Client: My target is a bacterial HD domain-containing protein: MTINDWQHRFDVWIRHHFNHADAAHDVSHFRRVWKTAQTLMQGQQVDALVILTACYFHDIVSLPKNHPQRHLSSVMAAQKTADVLGKDFPDYPQNAIPAVCHAIEAHSFSAGIAAQTLEAKIVQDADRLESLGAIGLARVFAVSGSLGVALFDGDDPFAAQRELDDRAYALDHFRCKLLKLPATMQTEKGRELARSNADFLVHYMAKLSAELQGDFQHIDDDVLRRFGSYAL

The starting nanobody is: EVQLVESGGGLVQPGGSLTLSCAASGFTFGPSLMAWYRQAPGKKRELVAGILSIGYALYMDSVKGRFTISRDNAKNSVYLQMNSLRAEDTAVYYCAALDLDGDTITAYWGQGTLVTVSS

The predicted pose of the binder on its target:
């Protein structure tokens, strides 16, 4: 059975069992994470089936942010994935399941479990890249809007005279978390892509800064200089 | 009724070893997610180690390399081998079975076994 055959079977399973009541975790997210993971795998000696499986199943348990046991979401997702593979995919290579479980449990920072394999590192990087670039830009404002968070502080958009507060302002989340993500990448290629996509977010900030001052034709070069450098 | 009975706790010197055991009954043990938690006085109960139905083990960073979780499905039992014990490992240790039904996690707890690491 080819990787494409497995991908199709997982896609069908996700669409049948995890419909789109959760707008943040539709099937297109899993497809994008897998496509990104394929880019990160190029030239690497890895088990592609393990990576594919983890990309599709890493978020099948997604507990509410206020759930008392939310820290267990990735561990419970690993357990549920093992159950699904044993029950609904009896032809799945059983010796690959432990590596899948590790990649799933390690994909989230909140789990407190370090990625120990190159497969798990690739899955983690591919998933984090969803928070950057054009996709990340769209997602941060969509999520902030659903939570009633303001776009930015109209009087101090870049927090020059205040502390950052991404519970109050969506734009603050760029500096609180998103622009720090390149330094957290586990693979060299993942870090390279994360830097490129974080630079896109900084260019958005520079454009926003100019527009807030009434200049719709240029960008604010000072914003690029202030936020365009990331240490790894 | 779900019952989890821990044993093997006690007083041990720093650098020593203990093995905790948990006997489980009242549910289907084989497919369950089993874990050890601990609670030091005045602190939150925290995950120490977990073991999936397939035998895959996971550990918090503070115990990794020193503790080993295992399960014996024939005996409906979970074990925690604790080596190189430190004073900070002093706690009541709880066996747990974790079940997911929809988006609800149900945790079943044992009564705990005390481990004291002291000179």

Where do they meet?

Consultant: At a largely helical target patch including Met76, Gln79, Cys101 and Glu105, bordered by loops. All three nanobody CDRs take part; numbering is sequential along each chain. The structures and binding effects are all computed from modelled interfaces, not measured.

Client: What does p.Ile105Val do in the nanobody's CDR3? Ile105 touches target Leu63, Gln69, Leu72 and Met76.

Consultant: Predicted affinity is about the same, so the starting design remains the baseline, our best so far. Valine trades target Leu72 for His67, and nanobody Leu58 gains target Ile113. A shorter branched side chain seems sufficient.

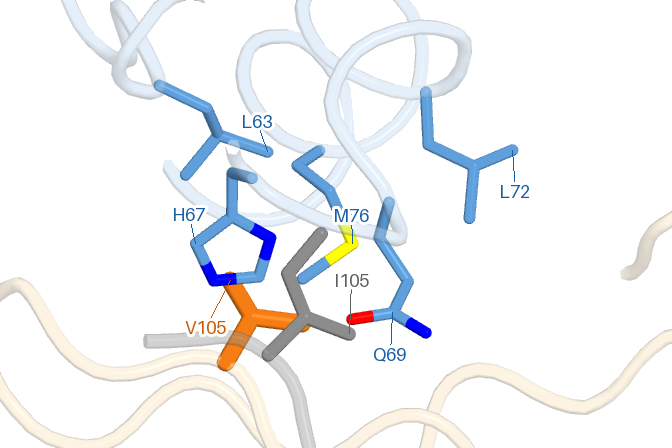
Replacement p.Ile105Val, with the old side chain gray, the new one orange, and target Leu63, His67, Gln69, Leu72 and Met76 blue. Dashes in these pictures mark polar contacts in a single prediction; the text goes by what most predictions agree on, which may be fewer bonds.

Client: And p.Leu52Val in CDR2? Leu52 rests against target Ala78, Gln79 and Cys101.

Consultant: That candidate is predicted to bind far more weakly and has no reliable placement. Valine may be too short to fill leucine's space.

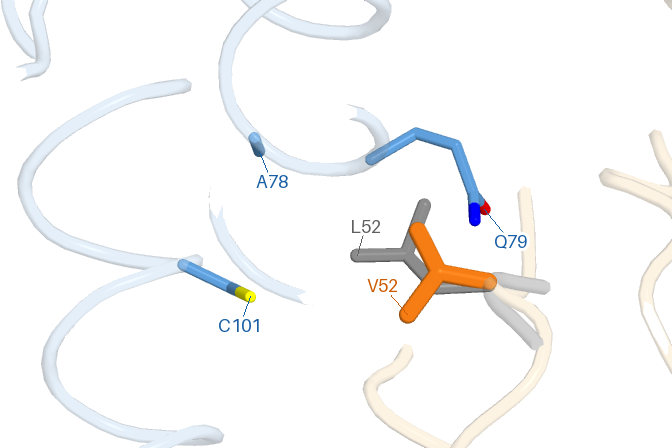
Replacement p.Leu52Val beside target Ala78, Gln79 and Cys101.

Client: CDR2's Tyr56 contacts target Pro98, Cys101, His102 and Glu105, hydrogen-bonding to the latter two. What about p.Tyr56His?

Consultant: It is expected to enhance affinity and joins the baseline. Histidine keeps those neighbours and the Glu105 hydrogen bond, losing the one to His102. Perhaps the smaller ring fits this helix more comfortably.

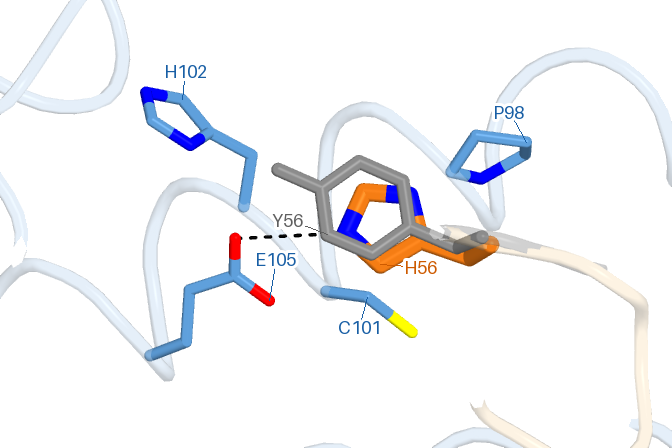
Replacement p.Tyr56His with target Pro98, Cys101, His102 and Glu105.

Client: How about p.Asp103Leu in CDR3, where aspartate only grazes target Leu63?

Consultant: Weaker binding is predicted, so aspartate stays. Leucine merely brushes target Ser62 and Leu63, while contacts shift elsewhere: nanobody Leu52 loses target Cys101, for example. The hydrophobic side chain probably finds too little to bury itself against.

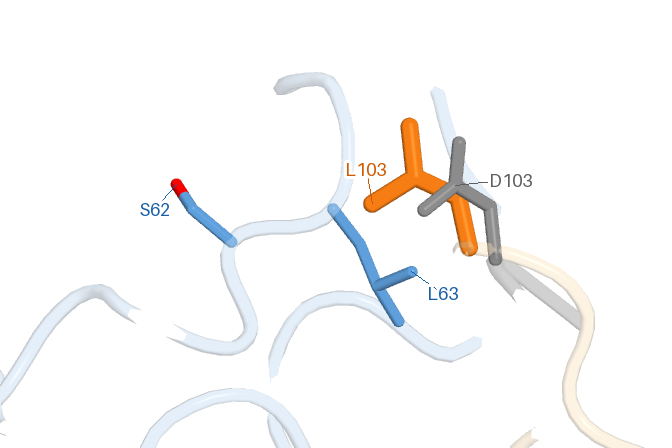
Replacement p.Asp103Leu near target Ser62 and Leu63.

Client: CDR2's Ser53 hydrogen-bonds to target Gln79 through both backbone and side chain. What happens with p.Ser53Thr?

Consultant: The replacement is expected to reduce affinity sharply, and no trustworthy complex emerges. Threonine retains a hydroxyl, but its extra methyl may crowd this close pairing.

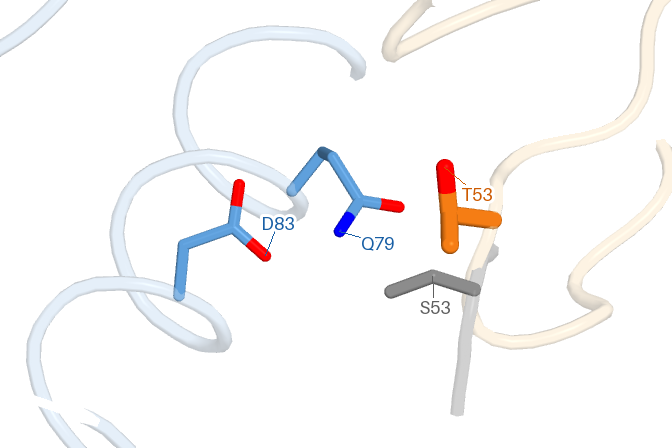
Replacement p.Ser53Thr beside target Gln79 and Asp83.

Client: And p.His56Gln? Our histidine lies against target Pro98, Cys101 and His102 and hydrogen-bonds to Glu105.

Consultant: This candidate is predicted to bind much more weakly, with its position on the target uncertain. Glutamine can also hydrogen-bond, but its flexible chain may be harder to hold in place than a ring.

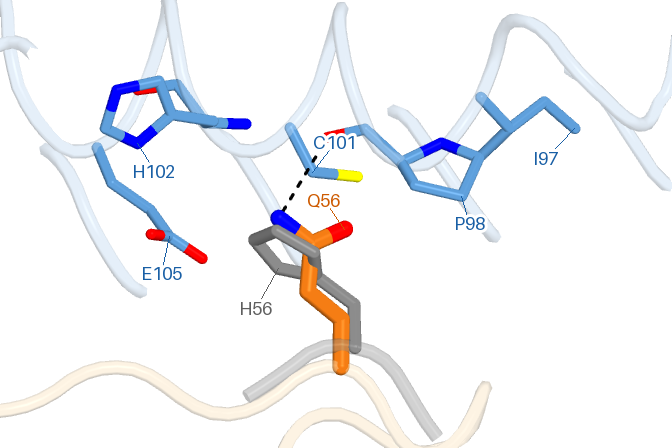
Replacement p.His56Gln among target Ile97, Pro98, Cys101, His102 and Glu105.

Client: What of p.Asp99Phe in CDR3? Asp99 hardly reaches target Met76.

Consultant: The candidate is predicted to bind more tightly and becomes the baseline. Phenylalanine also only skims Met76, though nanobody framework residue Lys64 now meets target Gln116. The local contacts don't explain the gain.

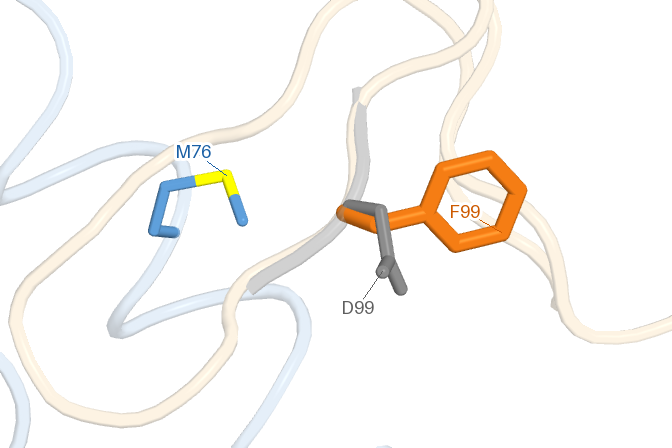
Replacement p.Asp99Phe near target Met76.

Client: How does p.Ile105Val fare on this baseline? Isoleucine still touches target Leu63, Gln69, Leu72 and Met76.

Consultant: Expected affinity is essentially unchanged, and isoleucine stays. Valine loses Leu72 and keeps the others, again suggesting that contact is dispensable.

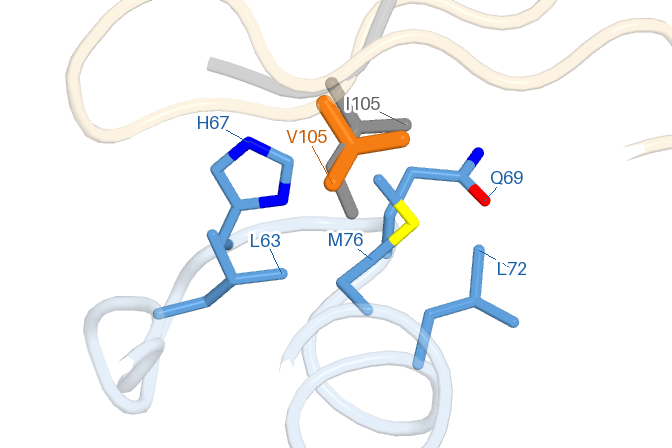
Replacement p.Ile105Val with target Leu63, His67, Gln69, Leu72 and Met76.

Client: In CDR1, Leu33 now sits against target Val75, Met76 and Gln79. What does p.Leu33His do?

Consultant: Far weaker binding is predicted, without a dependable bound arrangement. A polar, rigid ring may suit this partly greasy surface poorly.

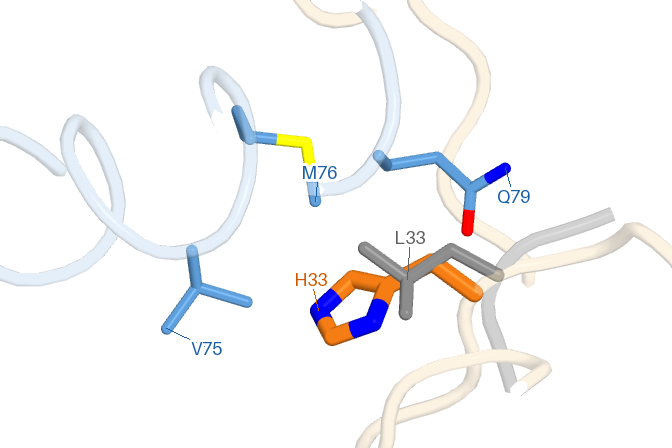
Replacement p.Leu33His beside target Val75, Met76 and Gln79.

Client: What about p.His56Asn? Histidine still meets target Pro98, Cys101 and His102, with its hydrogen bond to Glu105.

Consultant: It is predicted to bind about as tightly, so the baseline keeps histidine. Asparagine contacts only Pro98, hydrogen-bonding to its backbone. Elsewhere, nanobody Pro31 and Ile54 gain contacts while Leu58, Met60 and Lys64 lose some. These shifts may balance out, and the Glu105 bond appears optional.

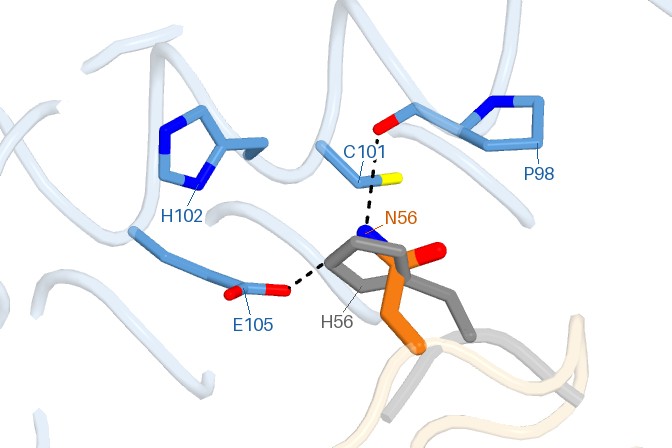
Replacement p.His56Asn with target Pro98, Cys101, His102 and Glu105.

Client: And p.Asp103Thr, at the aspartate that brushes target Leu63?

Consultant: Predicted affinity holds roughly level, and the baseline stands. Threonine makes only glancing contact with target Leu63 and His67. This edge position may accept small polar residues more readily than leucine.

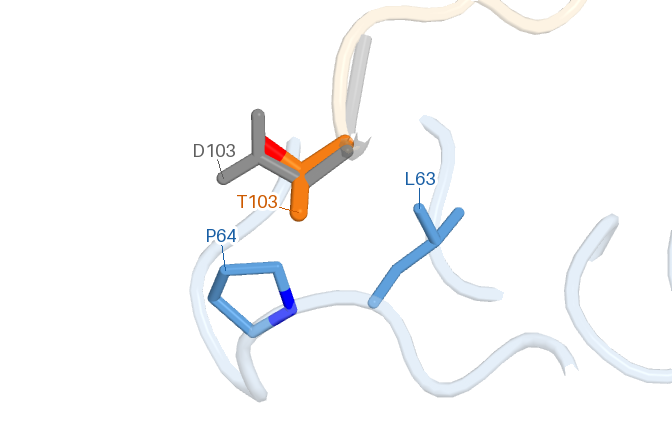
Replacement p.Asp103Thr near target Leu63 and Pro64.

Client: CDR2's Leu58 touches target Val75, Glu105 and Ile113. What follows from p.Leu58Phe?

Consultant: It is expected to enhance affinity and is carried into the baseline. Phenylalanine has the same partners, although nanobody Leu33 and Leu100 lose target Met76. The broader ring plausibly covers the nonpolar surface of Val75 and Ile113 more fully.

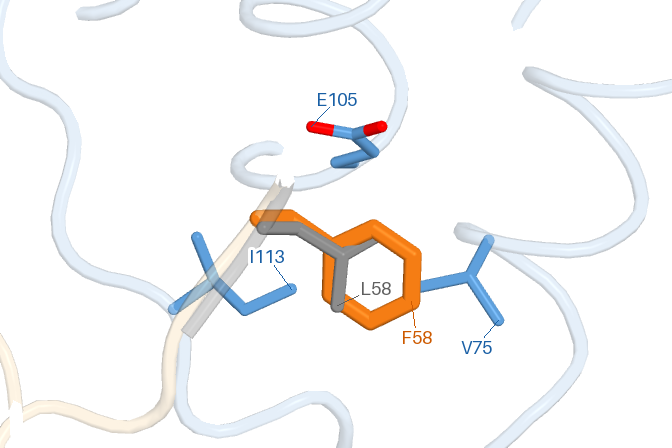
Replacement p.Leu58Phe beside target Val75, Glu105 and Ile113.

Client: That leaves Leu33 touching only target Gln79. How does p.Leu33Tyr compare?

Consultant: That candidate is predicted to bind far more weakly, even though tyrosine reaches target Val75 and Met76 as well as Gln79. As with histidine, a ring bearing polar atoms may fit badly here. Extra contacts need not be favorable ones.

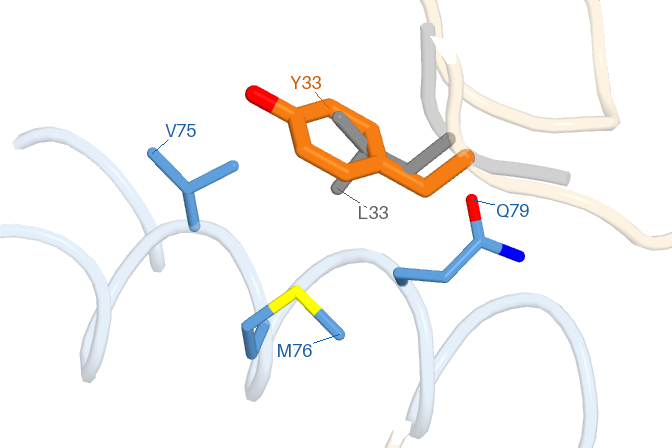
Replacement p.Leu33Tyr with target Val75, Met76 and Gln79.

Client: And p.Phe58Arg, where the ring lies on target Val75, Glu105 and Ile113?

Consultant: It is expected to reduce affinity greatly, and no convincing pose results. Arginine could in principle pair with Glu105, but losing hydrophobic cover probably costs more.

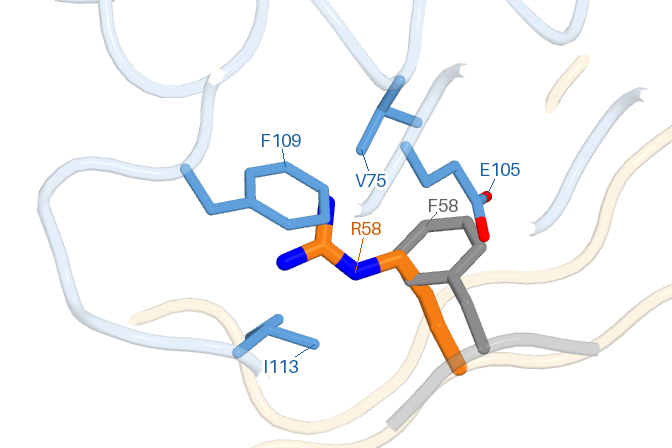
Replacement p.Phe58Arg among target Val75, Glu105, Phe109 and Ile113.

Client: Which design comes out best overall?

Consultant: The one carrying p.Tyr56His/p.Leu58Phe/p.Asp99Phe, which has a confidently modelled interface and is predicted to bind far more tightly than the start: EVQLVESGGGLVQPGGSLTLSCAASGFTFGPSLMAWYRQAPGKKRELVAGILSIGHAFYMDSVKGRFTISRDNAKNSVYLQMNSLRAEDTAVYYCAALFLDGDTITAYWGQGTLVTVSS

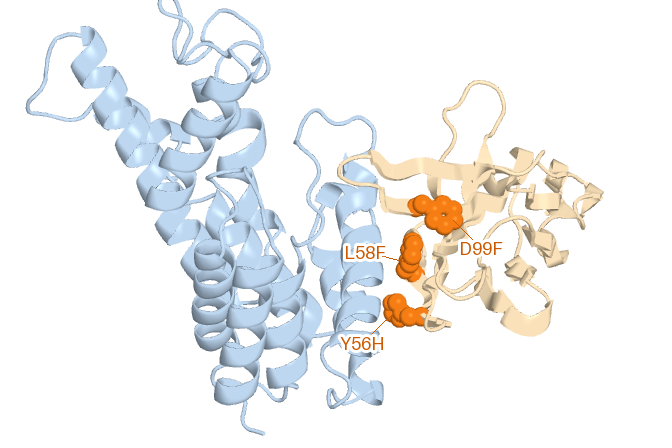
The whole final complex, with the target pale blue, the nanobody pale orange, and the side chains of p.Tyr56His/p.Leu58Phe/p.Asp99Phe as orange spheres.

Client: So what does this target want from a binder?

Consultant: The predictions favor an interface built around CDR2: leucine at 52 against target Ala78 and Cys101, serine at 53 hydrogen-bonding to target Gln79, and phenylalanine at 58 over target Val75 and Ile113. Position 56 does best with compact, polar histidine or asparagine. Outside CDR2, they favor leucine at 33, isoleucine or valine at 105, and phenylalanine at 99, despite its minimal contact.

They argue against polar rings at nanobody position 33, shortening 52 to valine, branching at 53, glutamine at 56, arginine at 58 and leucine at 103. Around target Gln79, even a single carbon added or removed can carry a large predicted cost.